# Mutating a minibinder against a TonB C-terminal domain-containing protein

Target, a TonB C-terminal domain-containing protein from Lentisphaerota: MKKYIITFAFLLALSLQAETYKEFLARFIPNKEIALPRAKNPKIRLEKIENEKIENITVIFYKRDGSIEQEITATKATISDLGNGKAELLLFDALIVATDEKGQNRKTTANQMSFKYEYQPVIIH

Starting binder: KKVFKWITNVDEMEAQFNGIIVEVEGKKVTVTLDKPIIYENKEVDEVVVDLDDLSEDNPTKAAEFKNGSTVVVTLGSDGRSYLRINEKEQ

The two are predicted to dock like this:
């Protein structure tokens, strides 16, 4: 008897469910590692969130071997809905610590740093 | 002075820097930052933007850049960059 490709495709489709902005925002739980669906990076931690305003956030990008590639920190950040299934995480006065290709740490600061995420990735137009 | 560029391979990430143009020399625009930043472990109060590195959809045309303009420098993780005059009229 042939294998049922339908069962595999059904399970895969369940893992790709889109979410609303409200459901996306609910993922931002204080003092817990926050991972975004369908993404290996970044991992996020924050101390407080109230009305889309965040205090003391850390955003970490990992290399394939599990070591840290880049760590971004800020005392103030916001999350907002951009529409069309996209959200923005905006960090203010961010400190970026990155490891270059030679393994050396580089520190950079920025007035603002923006991260965008498609919480509804099937929206096109 | 060295052209300031963002060195990362992470998509959908942007950094912004506020400043004022203090020199335009050919294709290079020198921006004094509103406050000093750390860039690659070094405190920097100026950045040089190469107009040839700006994205084609940059909102401000090259002829508009002049000394004294308040600007925002945007660096994207995908290698795109922007330099725009800060719009301030209400």
């Amino acid at each position: 008897m042939k294998k049922y490709i339908i069962t595999f495709a059904f399970l895969l489709a369940l893992s790709l469910q889109a979410e609303t902005y409200k459901e996306f925002l609910a993922r931002f739980i204080p003092n817990k590692e926050i991972a975004l669906p369908r993404a290996k990076n970044p991992k996020i931690r924050l101390e407080k969130i109230e009305n889309e305003k965040i205090e003391n956030i850390t955003v970490i990008f990992y290399k394939r071997d599990g070591s840290i590639e880049q760590e971004i920190t800020a005392t103030k950040a916001t999350i907002s809905d951009l529409g069309n299934g996209k959200a923005e995480l905006l960090l203010f006065d961010a400190l970026i610590v990155a490891t270059d290709e030679k393994g050396q740490n580089r520190k950079t600061t920025a007035n603002q740093m923006s991260f965008k995420y498609e919480y509804q990735p099937v929206i096109i137009h | 002075k060295k052209v300031f560029k963002w060195i990362t391979n992470v998509d959908e990430m942007e950094a912004q820097f506020n400043g004022i143009i203090v020199e335009v020399e050919g294709k290079k625009v020198t921006v004094t930052l509103d406050k000093p930043i750390i860039y690659e472990n070094k405190e920097v109060d100026e950045v040089v933007v190469d107009l040839d590195d700006l994205s084609e959809d940059n909102p401000t045309k090259a002829a508009e850049f002049k000394n004294g303009s308040t600007v925002v420098v945007t660096l994207g993780s995908d290698g795109r960059s922007y330099l725009r005059i800060n719009e301030k009229e209400q």

Every structure and binding outcome here was computed, and none was measured.

## F17->Y/N18->L/K35->H

In the binder's first strand, F17 packed against target A110 and N18 touched and hydrogen-bonded to target N111, while loop residue K35 formed a salt bridge with target D93. Predicted binding was weaker with these mutations. Y17 added a hydrogen bond to the target's T109 backbone, but L18 lost the packing on N111 and H35 found no steady partner. Losing the charge pair may have contributed.

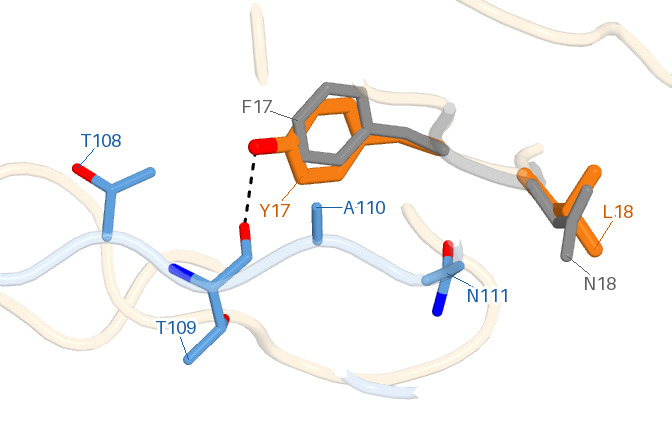
F17->Y and N18->L beside target T109, A110 and N111, with old side chains gray, new ones orange and target residues blue. Throughout, dashed lines are the polar contacts of just the one model drawn; the text goes by what most predictions agree on, which may be fewer bonds.

## M13->S/F17->M/I38->N

Binder M13, in the first strand, lay against target F61, M113 and F115, and F17 against A110. In the third strand, I38 packed on target K107 and T109. This variant ranked far worse and could not be placed reliably on the target. Serine is probably too small and polar to cover methionine's hydrophobic patch, although the other mutations may share the blame.

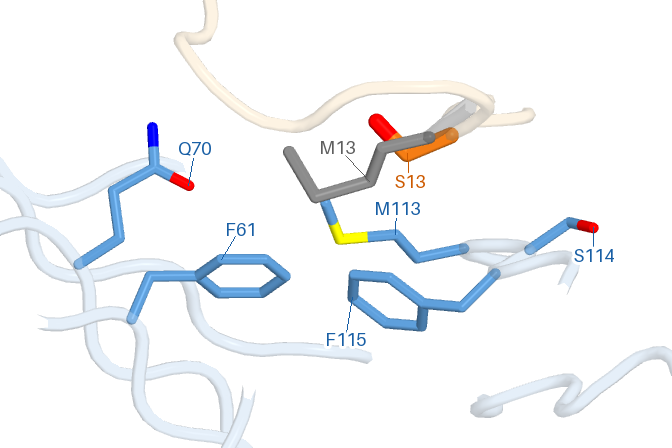
M13->S near target F61, M113 and F115.

## F17->M

Here only the binder's ring on target A110 was replaced. Predicted affinity was lower. M17 left A110 and merely grazed target N111, suggesting that a flexible chain covered this spot less well than a flat ring. The starting sequence remained the working design.

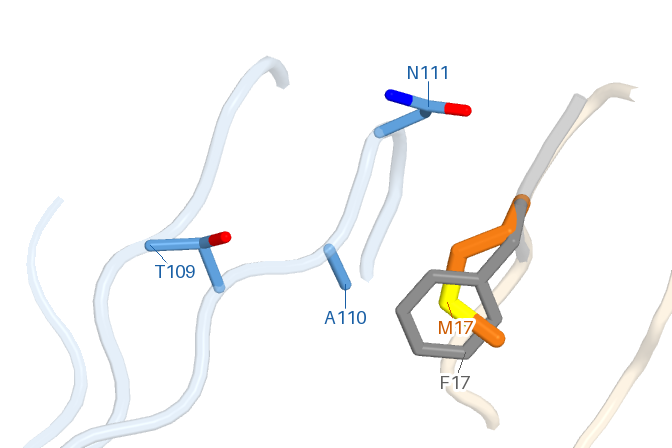
F17->M beside target T109, A110 and N111.

## E12->N

Binder E12, in the loop before the first strand, made a backbone hydrogen bond with target K116. Asparagine strengthened predicted binding, and this variant became the working design. N12 kept the same bond, so the contacts did not explain the gain.

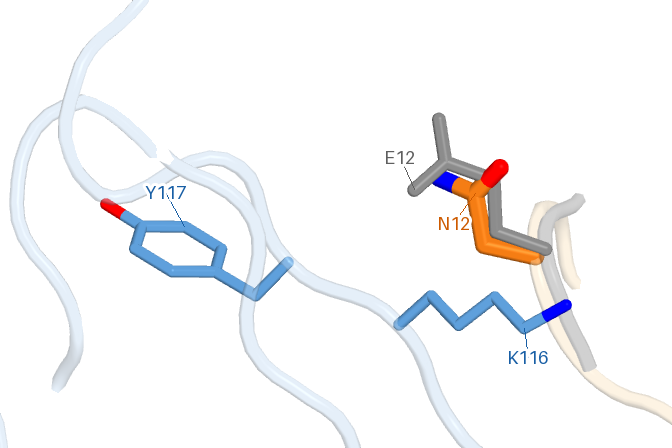
E12->N near target K116 and Y117.

## Q16->I/Y39->F/A62->V/R80->K

Binder Q16 paired its backbone with target N111 and Q112, Y39 brushed target K107 and T108, and A62 and R80 had no lasting target contact. The variant ranked better, and all four mutations were carried forward.

I16 kept the pairing and added packing on Q112, while the other three positions stayed at or beyond the interface's margin. Binder M13 also reached target I72, and N18 traded packing on N111 for a side-chain hydrogen bond. Isoleucine's branched side chain favors strands and may have steadied this one, but it was not tested alone.

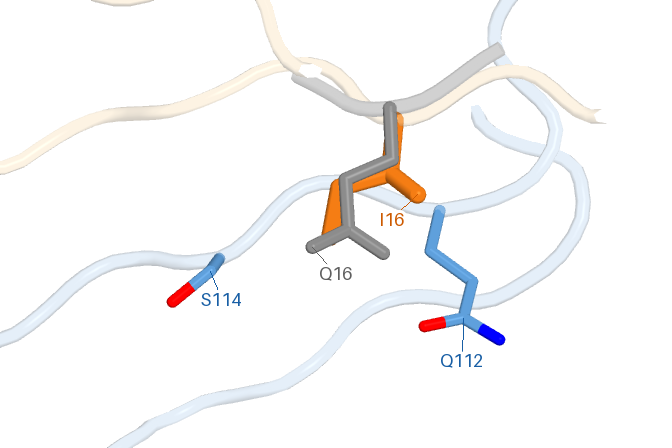
Q16->I beside target Q112 and S114.

## A15->W/I16->H/N18->Q

Along the binder's first strand, A15 scarcely reached target A110, Q112 and M113, I16 packed on Q112, and N18 hydrogen-bonded to N111. Predicted affinity was much lower. W15 did pack on target I96, A110 and M113, and H16 kept its predecessor's contacts, but Q18 lost the side-chain hydrogen bond and binder M13 lost target I72. The bulky tryptophan may have displaced the strand, so added contact need not mean better fit.

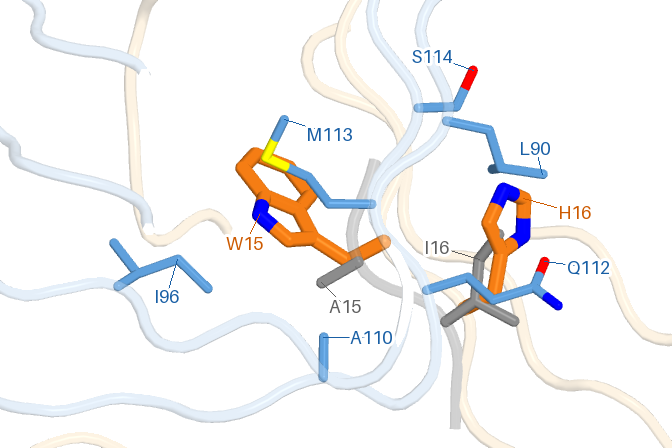
I16->H and A15->W among target I96, A110, Q112 and M113.

## N9->K/N12->E/I16->V/F17->E

Binder loop residue N9 hydrogen-bonded to target K40 and E69, and N12 to the K116 backbone; I16 and F17 rested on target Q112 and A110. Predicted binding became much weaker.

K9 hardly touched E69, E12 exchanged its backbone bond for packing on target F115, and V16 kept only its backbone link to Q112. E17 contacted A110 and N111, but binder N18 lost its bonds to N111. The strand pairing apparently frayed at both ends, with no single mutation identifiable as the cause.

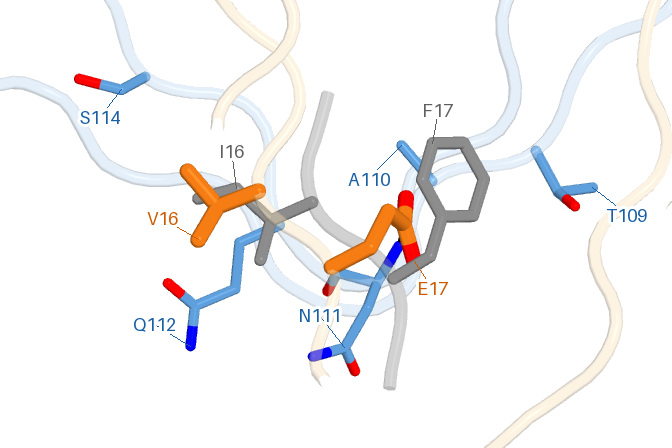
I16->V and F17->E facing target A110, N111 and Q112.

## N41->W

In the loop after the binder's third strand, N41 packed on target R106 and hydrogen-bonded to the backbones of N105 and K107. The tryptophan variant ranked worse. W41 packed on all three residues but lost the side-chain bond to K107. A compact polar group probably suits this exposed backbone better than a large ring.

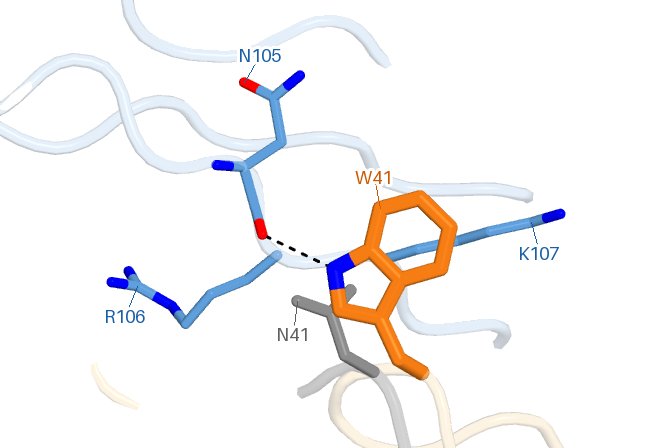
N41->W against target N105, R106 and K107.

## I38->T

Binder I38 paired its backbone with target T109 and laid its side chain on K107 and T109. Threonine left predicted affinity about the same and was not adopted. T38 stopped packing on T109 but kept the hydrogen bonds and the K107 contact, suggesting that the backbone did much of the work.

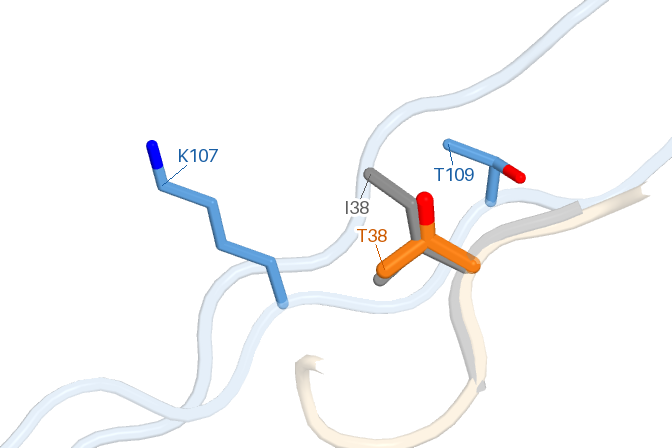
I38->T beside target K107 and T109.

## I38->L

The same isoleucine, resting on target K107 and T109, was next replaced by its isomer. The ranking barely moved, and I38 stayed. L38 preserved the backbone bonds and extended its packing to target T108. With neither less nor more packing making much difference, this position seemed fairly tolerant.

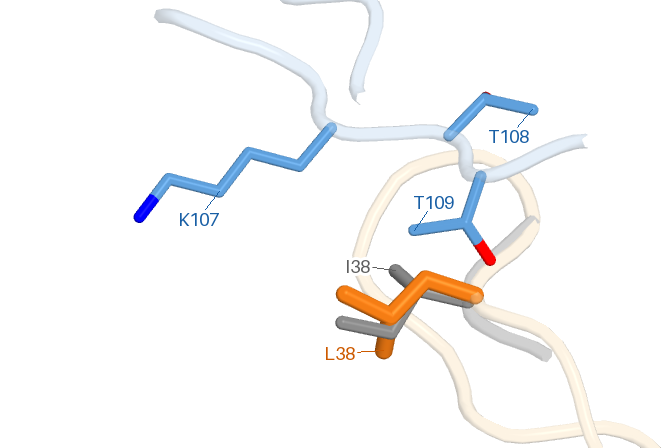
I38->L beside target K107, T108 and T109.

## T8->R/E14->R/F17->L

Binder loop residue T8 hydrogen-bonded to target Q70, E14 paired its backbone with S114, and F17 covered A110. Together the mutations lowered predicted affinity. R8 formed a salt bridge with target E69 and L17 still packed on A110, but R14, while keeping its backbone bond, brought positive charge close to target K116. That repulsion, the missing ring or both may have outweighed the new bridge.

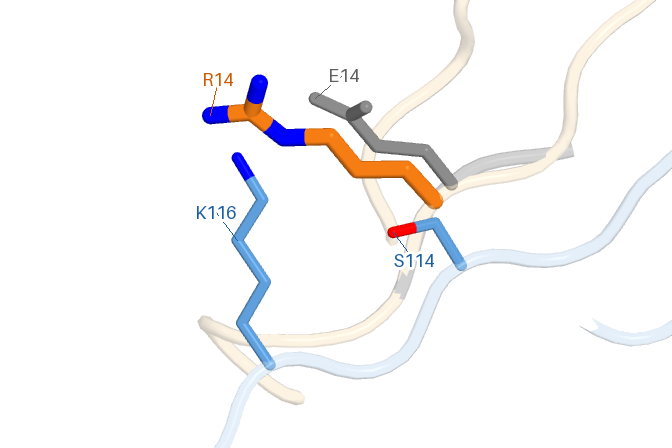
E14->R near target S114 and K116.

## N41->D

Binder N41, bonded to the target's N105 and K107 backbones, received a charged side chain of similar size. Predicted binding was essentially unchanged, and the working design kept asparagine. D41 lost the N105 bond but retained the K107 bonds and the packing on R106. Taken with the tryptophan result, this suggested that a small side chain bonding to K107 was sufficient.

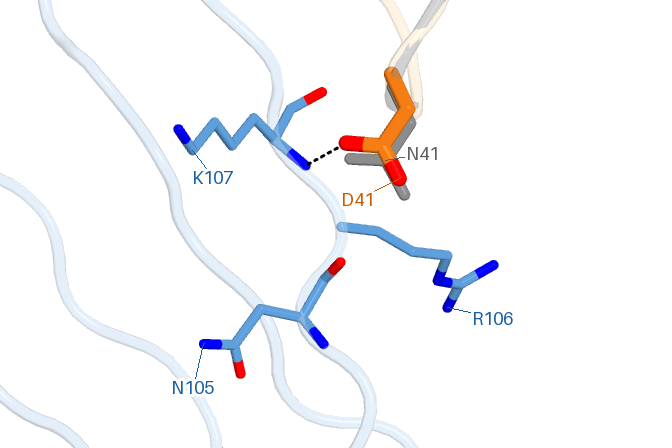
N41->D beside target N105, R106 and K107.

## E14->S/A15->L/E40->D

Binder E14 paired with the target's S114 backbone, and A15 made only glancing contacts. Loop residue E40 formed a salt bridge with target R106 and used its backbone to bond with K107 and T108. Predicted affinity was higher, making this the new working design.

S14 and D40 preserved those interactions, while L15 packed on target I96, A110 and M113. Binder N12 gained packing on target K116, and M13 lost I72. Leucine plausibly filled the hydrophobic patch without tryptophan's bulk, although the gain belonged to the three mutations together.

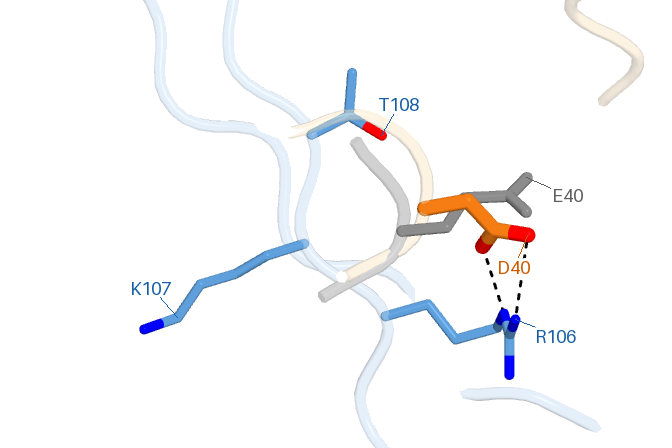
E40->D beside target R106, K107 and T108.

## L15->Y/I16->Q/F17->G/I37->V

Binder L15, I16 and F17 together covered target I96, A110, Q112 and M113, while I37 in the third strand only skimmed T109. The variant ranked far worse, and its position on the target was too uncertain to assign contacts. Tyrosine may have crowded the leucine site, while glycine removed a ring and probably loosened the strand.

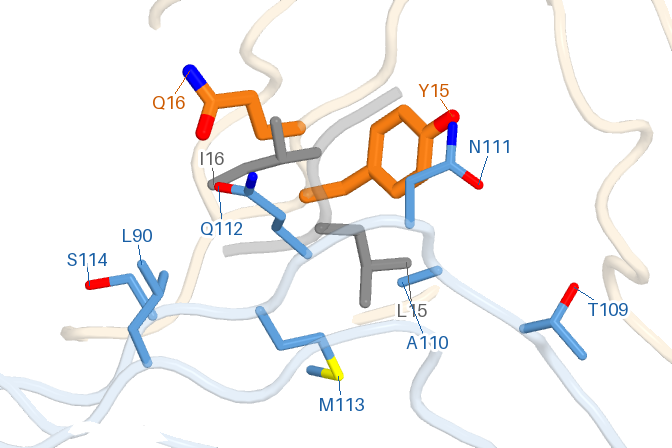
L15->Y and I16->Q near target A110, Q112 and M113.

## D40->S

Binder D40 held the salt bridge to target R106 and backbone bonds to K107 and T108. With serine, predicted affinity stayed roughly level, so D40 was retained. S40 gave up the bridge and kept the backbone bonds. The charge pair apparently added little, perhaps because water competes well for exposed charges.

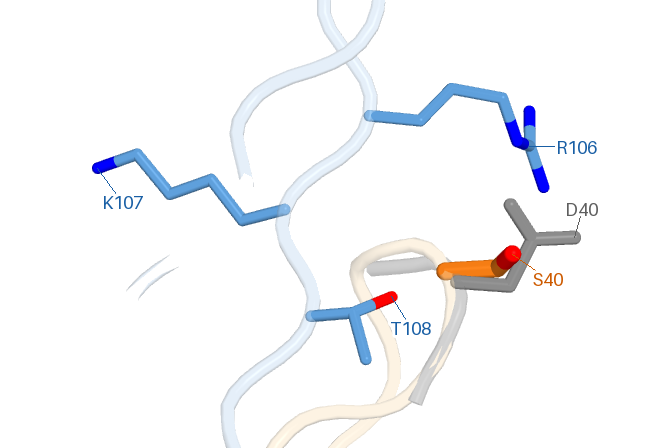
D40->S beside target R106, K107 and T108.

## T8->Q/N9->V/D11->E

In the loop before the binder's first strand, N9 hydrogen-bonded to target E69, while T8 and D11 lightly touched target Q70 and F115, respectively. The result was weaker predicted binding. Q8 gained a backbone hydrogen bond to Q70 and E11 still grazed F115, but V9 lost the E69 bond. Binder N12 shifted its packing from K116 to F115, and M13 lost both F61 and F115. The altered loop may have pulled methionine off its hydrophobic patch.

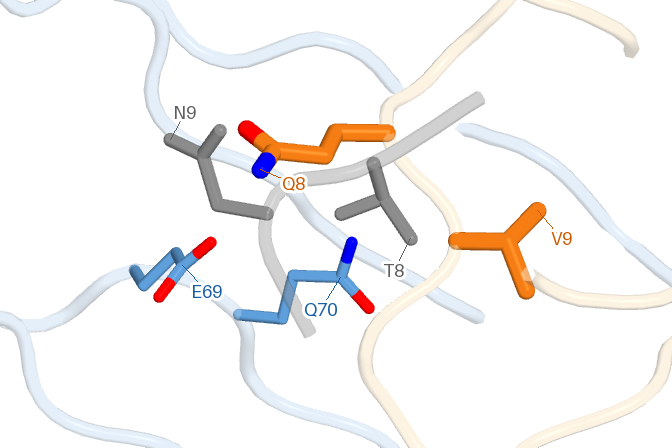
N9->V and T8->Q near target E69 and Q70, with the old binder laid onto the new pose.

## The final design

The best design carried E12->N/E14->S/A15->L/Q16->I/Y39->F/E40->D/A62->V/R80->K. It ranked far better than the start, and its interface was predicted with confidence.

Final binder: KKVFKWITNVDNMSLIFNGIIVEVEGKKVTVTLDKPIIFDNKEVDEVVVDLDDLSEDNPTKVAEFKNGSTVVVTLGSDGKSYLRINEKEQ

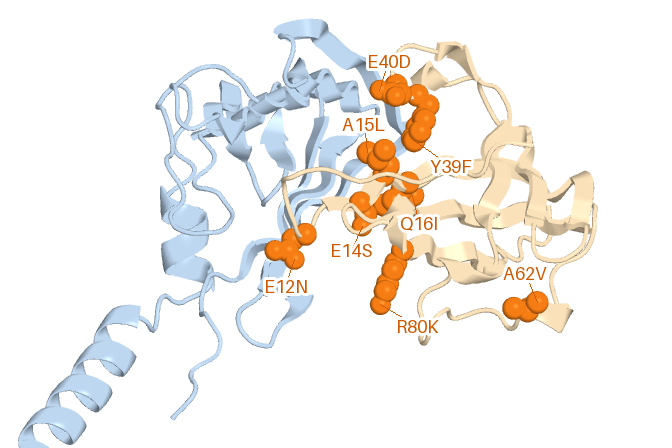
The final complex, with the target pale blue, the binder pale orange and side chains that differ from the start as orange spheres.

## What this target wants from a binder

The predictions favored backbone pairing along two stretches: binder residues 12 to 18 with target N111 to K116, and binder residues 38 to 41 with target K107 to T109.

The first stretch did best with hydrophobic side chains of suitable size: M13 on target F61, M113 and F115, L15 on I96, A110 and M113, I16 on Q112, and F17 on A110. Asparagines at binder positions 9, 12 and 18 supplied polar contacts, and K35 paired with target D93. Among these, only N12 and F17 were supported by single mutations.

The second stretch was more forgiving. Binder position 38 accepted isoleucine, leucine or threonine, position 40 did without its charge, and position 41 preferred a small polar residue, asparagine or aspartate.

The predictions argued against tryptophan at binder position 41 and methionine at 17. On the less direct evidence of combined mutations, they also disfavored large aromatics at 15, a small polar residue at 13, other replacements of F17, positive charge at 14 beside target K116, and loop changes that unseat M13.